A tyrosine sits partway along an exposed strand of this target, a NUDIX domain-containing protein from Bacillaceae. The starting design, a 64-residue minibinder, laid a strand alongside it and rested two helices on the nearby surface. Every structure and binding effect described here was computed, not measured.

Target: MNSHIRVRAAAMIINKNNEILLVEYEDENGVHYNIPGGGAEPGETIFEAVRREAMEEVSATVEVGDLVLVYEYEPVENQSKYGPQHSICLMFECTIPDGETAQMPEYPGLNQTDIKWIHLARLKDITLYPDIKEQILEFAWEKRSLPIIEESQLNIKIES

Starting binder: MSAREELLRVVRRYIREYGDEDGLVIVDGGIRIFPVRDKEIAEDIIAAADRYLQDRAEEEDDDR

Folding the sequences together gives this model.
């Protein structure tokens, strides 16, 4: 039996105001956010996929930069919490050229309610899937010279 | 080695180099996160992904 891997391409887009562009969803569990992205199509290059997905999900032209994070979901190992599909996501730093914008697409995905620029200091206040907030903040700090933001986002020893 | 196997081998390279501690994060639900800091590894992963996607296209043409 052939077991396909779903290859996903995602665009990490952080603007000059230190806001990251996220896709907002609402379901029976409440509101959550994802990085723009989705499944690469057979025959695409991964760069083509990230550009296409950004246009489809946030209606934005992007310039694709470095690969900054890869994640793998292997459902068998983890009781299929996020469904049965083995997947690998390649996440690229991307920028929207000056003078261009992002907006809610004409044909939103299932349960997609909005797209939002969320300031990095506010990531602690949202639910992000996968939970890569720390990796986003670390990347932003290393590339953009931002301070480690907020003591509530630090590992705090509990001495009692 | 199939294109599928090669993609997995290349992506999981970080596991062999770093183990569970430096740069590998396992989140709830079995997601393994690999921060990419080595350009050569990044290029290898991108190439393996592109190769796999092309192999998938050829497989679909054979199914017609």
């Amino acid at each position: 039996m052939n077991s396909h891997i779903r290859v996903r391409a995602a665009a990490m887009i952080i603007n000059k105001n230190n806001e990251i562009l996220l896709v907002e969803y609402e379901d029976e569990n409440g509101v959550h956010y994802n990085i723009p992205g989705g499944g690469a199509e057979p025959g695409e290059t991964i760069f083509e996929a990230v550009r296409r997905e950004a246009m489809e999900e946030v209606s934005a032209t992007v310039e694709v930069g470095d690969l900054v994070l890869v994640y793998e979901y292997e459902p068998v190992e983890n009781q299929s919490k996020y469904g049965p599909q083995h997947s690998i996501c390649l996440m690229f730093e991307c920028t929207i050229p000056d003078g261009e914008t992002a907006q809610m697409p004409e044909y939103p995905g299932l349960n997609q309610t909005d797209i939002k620029w969320i300031h990095l200091a506010r990531l602690k206040d949202i639910t992000l899937y996968p939970d890569i907030k720390e990796q986003i903040l670390e990347f932003a700090w290393e590339k953009r010279s931002l301070p480690i933001i907020e003591e509530s986002q630090l590992n705090i020893k509990i001495e009692s | 080695m199939s294109a599928r196997e090669e993609l997995l081998r290349v992506v999981r390279r970080y596991i062999r180099e770093y183990g569970d501690e430096d740069g590998l994060v396992i989140v709830d639900g079995g997601i393994r996160i690999f921060p990419v800091r080595d350009k050569e590894i990044a290029e290898d992963i991108i190439a393996a992904a592109d190769r796999y996607l092309q192999d998938r296209a050829e497989e679909e043409d054979d199914d017609r």

## Step 1: Ile15→Glu and Asp50→Asn

The binder's Ile15, in helix 1, had no steady contact. Its Asp50, in helix 2, lay against target Thr45 and hydrogen-bonded to the Ile46 backbone. The substitutions strengthened predicted binding, and the variant became the running best. Asn50 kept both contacts and Glu15 made none, so the gain had no obvious source, though shedding a negative charge near target Glu44 may have helped.

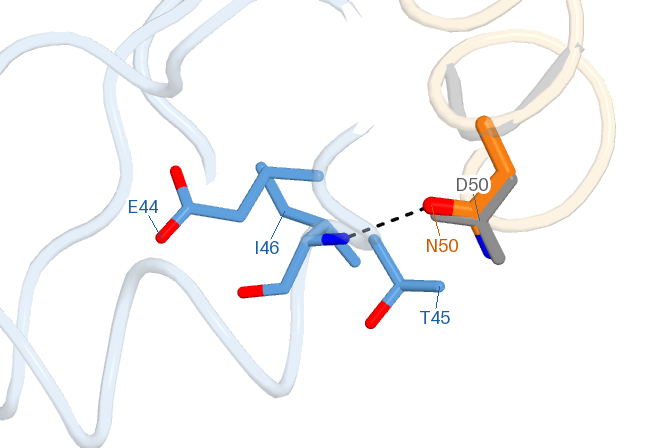
Asp50→Asn beside target Glu44, Thr45 and Ile46, with the old side chain gray, the new one orange and target residues blue. Only one of the repeated predictions is pictured each time, with dashes for its possible hydrogen bonds; only those that persist from model to model count as bonds in the text.

## Step 2: Val11→Ile and Arg56→Asn

Val11 in helix 1 touched target Ile88, and Arg56 in helix 2 touched target His4 and Pro42. The variant's predicted engagement remained steady, and it was set aside. Ile11 kept its partner while Asn56 only grazed its two, suggesting that the long arginine was dispensable.

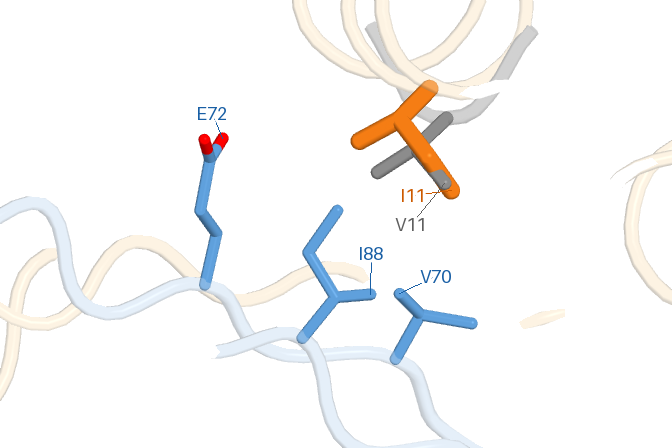
Val11→Ile near target Val70, Glu72 and Ile88.

## Step 3: Ile33→Glu and Phe34→Leu

In the binder's pairing strand, Ile33 contacted target Leu69, Tyr71, Ile132 and Gln135. Phe34 covered target Val70 and hydrogen-bonded to it, backbone to backbone. Once both were replaced, the modelled interaction weakened. Glu33 kept Tyr71 and hydrogen-bonded to Gln135, while Leu34 retained only the backbone bond. Either a charge among greasy residues or the lost aromatic ring could have been responsible.

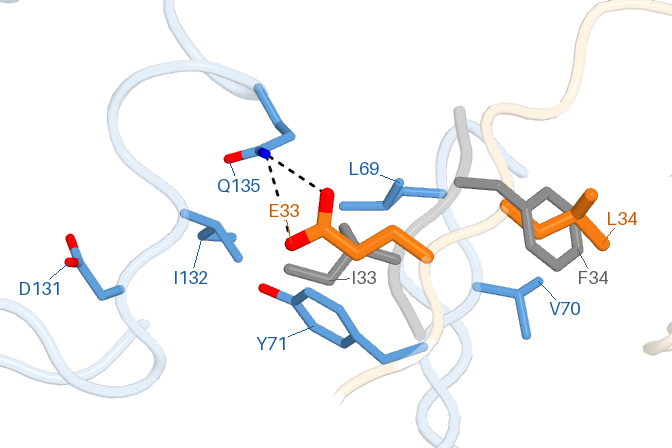
Ile33→Glu and Phe34→Leu with target Leu69, Val70, Tyr71, Ile132 and Gln135.

## Step 4: Ile31→Phe and Glu60→Asn

Ile31, on the same strand, nestled against target Tyr71 and Tyr82, and Glu60 in helix 2 touched target Pro42. The variant was expected to equal the running best, and was not kept. Phe31 also reached Tyr73, while Asn60 nearly lost Pro42. The tyrosine cluster apparently had room for a ring.

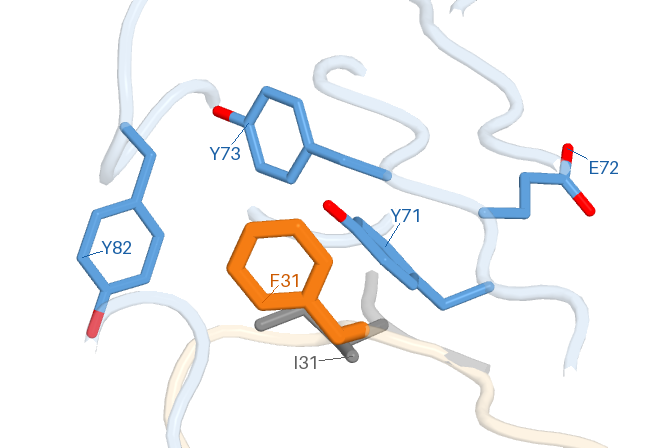
Ile31→Phe among target Tyr71, Tyr73 and Tyr82.

## Step 5: Asp28→Asn and Leu53→Glu

The binder's loop residue Asp28 had no steady partner in this model. Leu53 in helix 2 touched target Val7 and Ala40 and made a backbone hydrogen bond to Gly43. The pair left predicted binding essentially unchanged and was dropped. Asn28 only brushed the target. Glu53 lost Val7 but kept the rest, perhaps because backbone bonds depend little on the side chain.

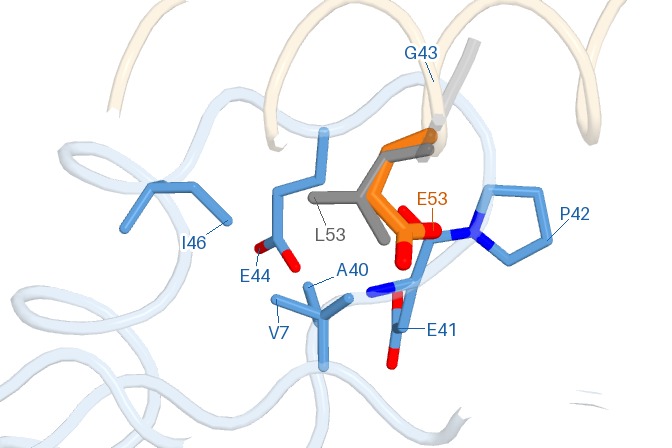
Leu53→Glu near target Val7, Ala40 and Gly43.

## Step 6: Gly30→Val and Phe34→Val

Gly30 shared a backbone hydrogen bond with target Glu74, and Phe34 covered target Val70. These substitutions weakened predicted binding. Val30 touched Tyr73 but lost the backbone bond, and Val34 lost its side-chain contact with Val70. The binder's Arg32 also gave up its salt bridge to Glu74. Valine may have been too rigid at one position, too short at the other, or both.

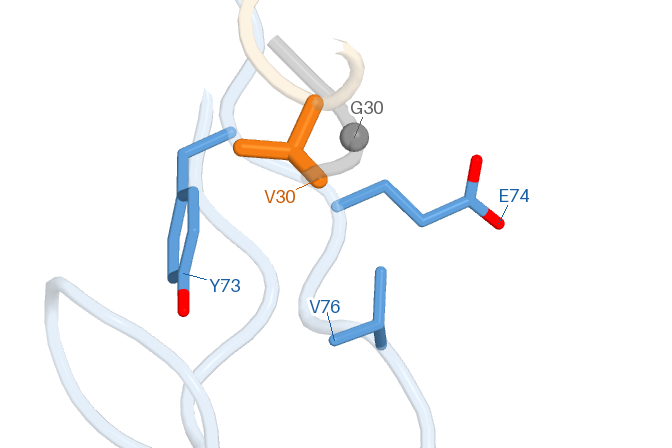
Gly30→Val beside target Tyr73, Glu74 and Val76.

## Step 7: Arg32→Gln and Ile33→Val

Arg32 formed salt bridges with target Glu72 and Glu74 and bonded to the Glu72 backbone, while Ile33 filled the patch around target Tyr71. Predicted engagement held level, and the running best stayed. Gln32 kept only the backbone bond, and Val33 only Tyr71 and Ile132. Neither those salt bridges nor the full bulk of isoleucine seemed essential.

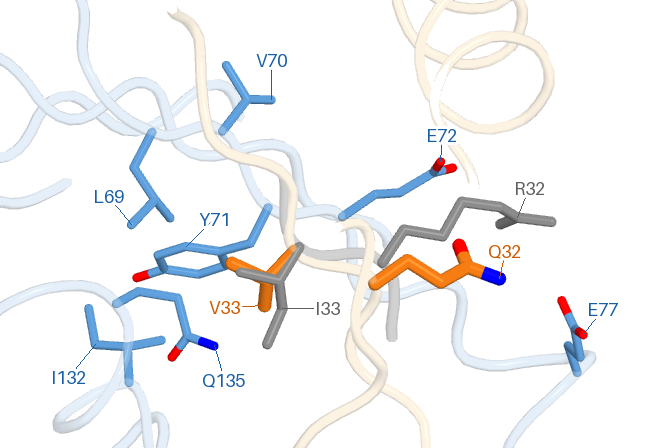
Arg32→Gln and Ile33→Val with target Tyr71, Glu72 and Ile132.

## Step 8: Ile45→Gly and Arg56→Val

Ile45 in helix 2 sat against target Leu67, Val70 and Leu90, and Arg56 against target His4 and Pro42. With both substitutions in place, the computed interaction weakened sharply, and the binder could not be placed with confidence. Glycine removes a hydrophobic side chain and loosens helices, making it the likelier cause, although valine is also a mediocre helix former.

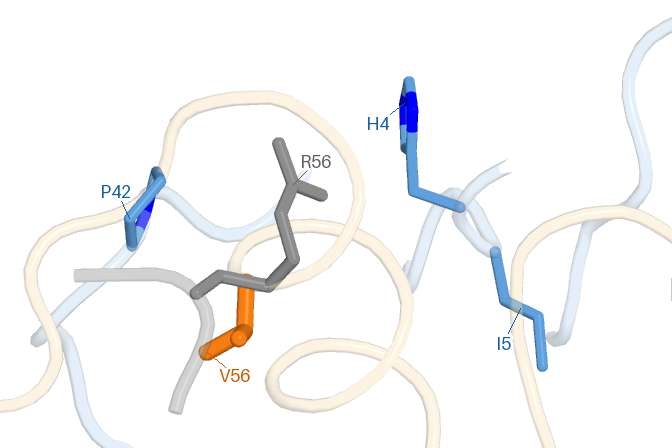
Arg56→Val near target His4, Ile5 and Pro42, with the variant laid onto the earlier design's pose.

## Step 9: Ile33→Ala and Pro35→Val

Ile33 touched target Leu69, Tyr71, Ile132 and Gln135, and Pro35, further along the strand, touched Leu69. The variant was expected to surpass the running best, and took its place. Ala33 contacted only Tyr71, while the binder's Val35 and Val25 both met Gln135. Valine suits a strand better than proline does, so the pairing may have settled more comfortably, but neither substitution was tested alone.

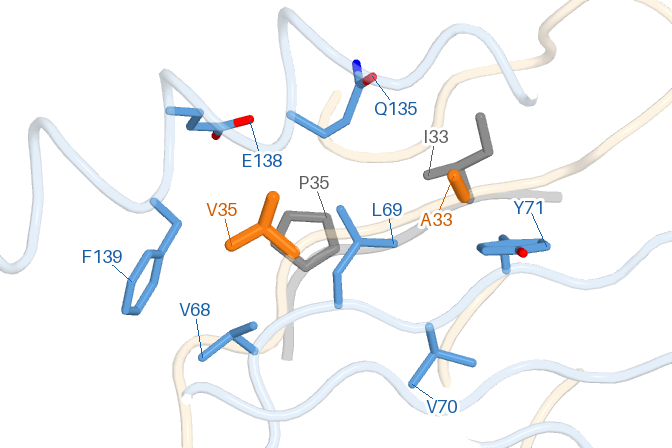
Ile33→Ala and Pro35→Val with target Leu69, Tyr71 and Gln135.

## Step 10: Phe34→Met and Arg56→Leu

Phe34 still covered target Val70, and Arg56 now hydrogen-bonded to target His4 as well as touching it and Pro42. The substitutions lowered predicted affinity. Met34 held only its backbone bond, and Leu56 kept the packing without the hydrogen bond. Since asparagine had been tolerated at 56, the missing ring was the stronger suspect.

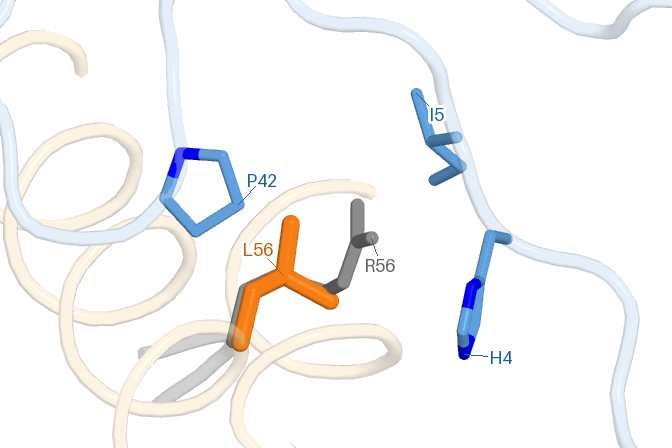
Arg56→Leu beside target His4, Ile5 and Pro42.

## Step 11: Ile31→Pro and Glu40→Asp

Ile31 now contacted target Tyr71, Tyr73 and Tyr82, while Glu40 in helix 2 had no steady partner. The variant's predicted engagement faded. Asp40 made no steady contact either, but Pro31 lost Tyr73, and the binder's Arg12 and Arg32 both let go of target Glu74. Proline, with its constrained backbone and missing amide hydrogen, probably distorted the strand.

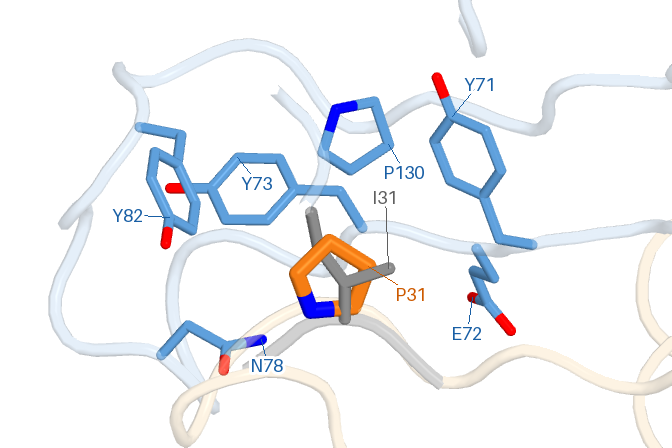
Ile31→Pro among target Tyr71, Tyr73 and Tyr82.

## Step 12: Ile31→Pro and Phe34→Met

These substitutions combined the positions facing the target's three tyrosines and its Val70. Once they were introduced, the modelled interaction weakened greatly. Pro31 still touched all three rings and Met34 reached Val70, though both salt bridges to Glu74 vanished again. The contacts hardly explained so large a drop; two poorer fits on one strand may have compounded.

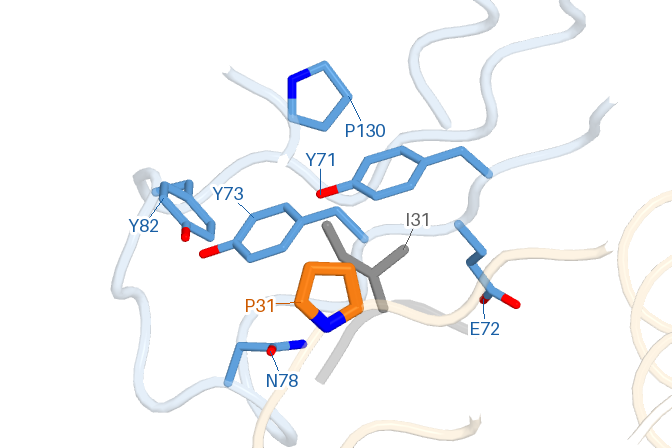
Ile31→Pro with target Tyr71, Glu72, Tyr73 and Tyr82.

## Step 13: Val11→Ile and Ala33→Val

Val11 touched target Ile88, and Ala33 touched target Tyr71. The variant was expected to match the running best, and was not adopted. Ile11 kept Ile88, and Val33 added Leu69 and Ile132. The extra packing brought no evident benefit, suggesting that either small nonpolar residue would serve at 33.

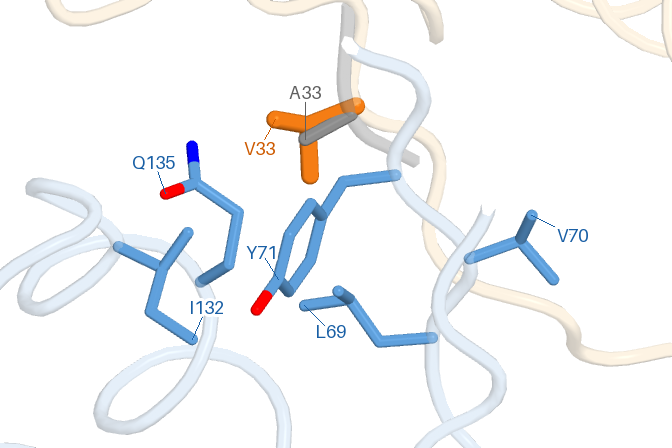
Ala33→Val near target Leu69, Tyr71 and Ile132.

## Step 14: Leu8→Met and Asp28→Thr

Leu8 in helix 1 lay against target Ile5 and His86, and Asp28 now formed a salt bridge with target Lys81. The pair weakened predicted binding. Met8 added Ile88, while Thr28 only skimmed Lys81, Tyr82 and Asp131. The lost charge pair may have mattered, as asparagine was tolerated earlier when that bridge was absent, but the more flexible methionine could also have contributed.

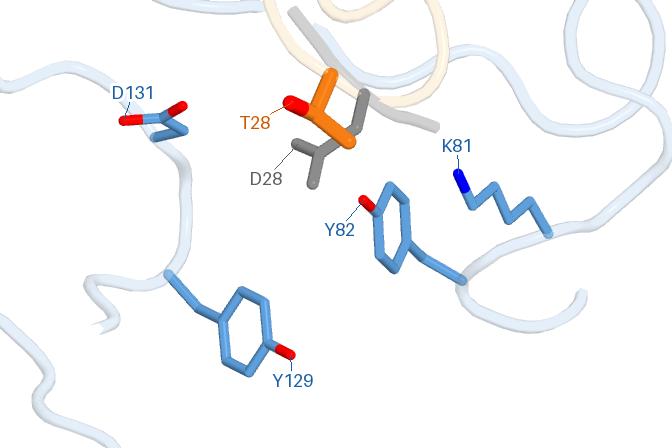
Asp28→Thr near target Lys81, Tyr82 and Asp131.

## Step 15: Gly29→Asn and Ala57→Leu

The binder's loop residue Gly29 had no steady contact, and Ala57 in helix 2 touched target Pro42. Predicted binding stayed much as it was, and so did the running best. Asn29 grazed Ser80 and Lys81, and Leu57 extended to Gly43. Both positions probably lay too near the rim for added bulk to count.

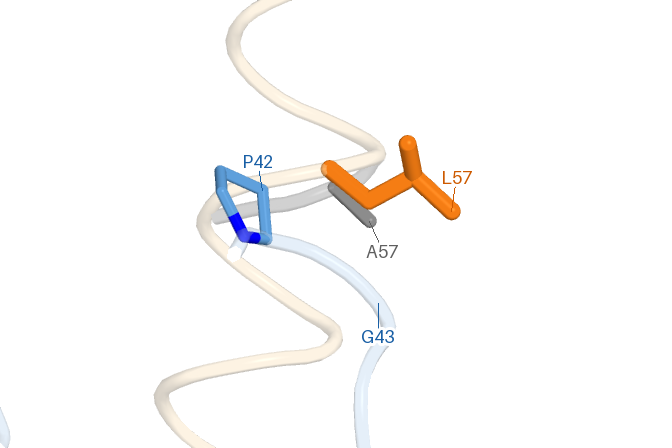
Ala57→Leu beside target Pro42 and Gly43.

## Step 16: Glu15→Ala and Asn50→Tyr

Glu15 sat near the like-charged target Glu72, while Asn50 touched target Thr45 and hydrogen-bonded to the Ile46 backbone. The variant's predicted engagement fell steeply. Ala15 removed the apparent repulsion, but Tyr50 kept only Thr45. The large ring probably fitted poorly where a compact polar group had met the backbone, though the alanine's share was unknown.

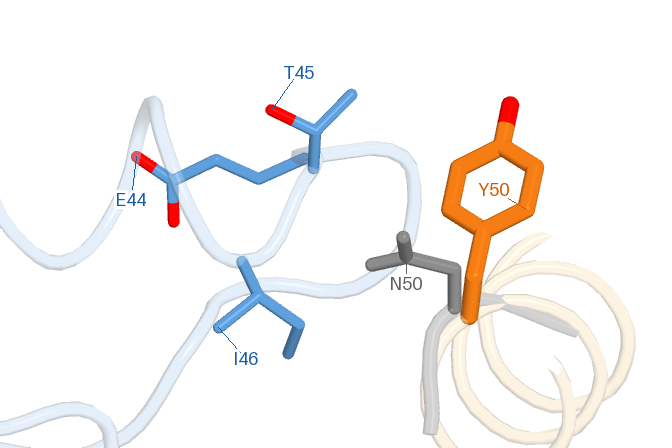
Asn50→Tyr beside target Glu44, Thr45 and Ile46.

## Step 17: Arg37→Tyr and Asn50→His

Arg37, in the loop after the pairing strand, formed salt bridges with target Glu138 and Glu142, and Asn50 bonded to the target's Ile46 backbone. With both replaced, the predicted interaction weakened. Tyr37 hydrogen-bonded to Glu138 and leaned on Glu142. His50 kept its hydrogen bond and added packing on Ile46 and Phe47. Lost charge pairing was a plausible cause, as was crowding at 50.

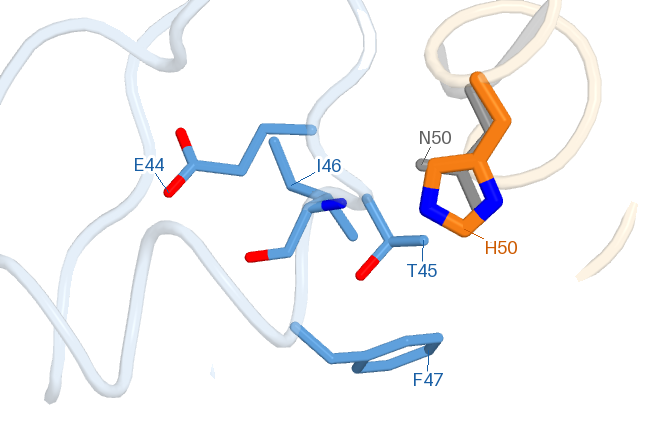
Asn50→His with target Thr45, Ile46 and Phe47.

## The resulting design

The best design came from step 9 and carried Ile15→Glu, Ile33→Ala, Pro35→Val and Asp50→Asn. It was predicted to bind far better than the starting design, with a confidently modelled interface.

Final binder: MSAREELLRVVRRYEREYGDEDGLVIVDGGIRAFVVRDKEIAEDIIAAANRYLQDRAEEEDDDR

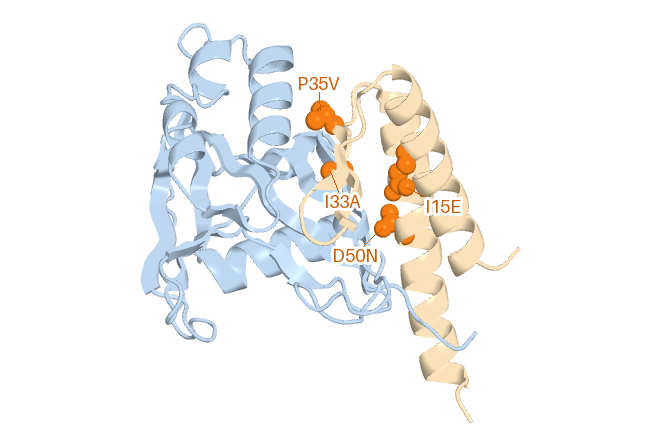
The final complex, with the target pale blue, the binder pale orange and side chains that differ from the start as orange spheres.

Because substitutions came in pairs, preferences at single positions remain inferences. The predictions favor a binder strand whose residues 32, 34 and 36 pair with the backbone of target Glu72, Val70 and Val68. Along it, they favor isoleucine or phenylalanine at 31 against the tyrosines, a small nonpolar residue at 33, phenylalanine at 34 over Val70, and valine at 35.

In helix 2, they favor hydrophobic Ile45 against target Leu67, Val70 and Leu90, and compact, neutral Asn50 at the Ile46 backbone. Arg37 facing target Glu138 and Glu142 looks worth keeping, as, more tentatively, does Asp28 near Lys81. Binder positions 11, 29, 57 and 60 appear more forgiving.

The predictions argue against proline at 31, glutamate at 33, losing the ring at 34, glycine at 45 and bulky rings at 50. Additional contacts alone were no reliable sign of better predicted binding.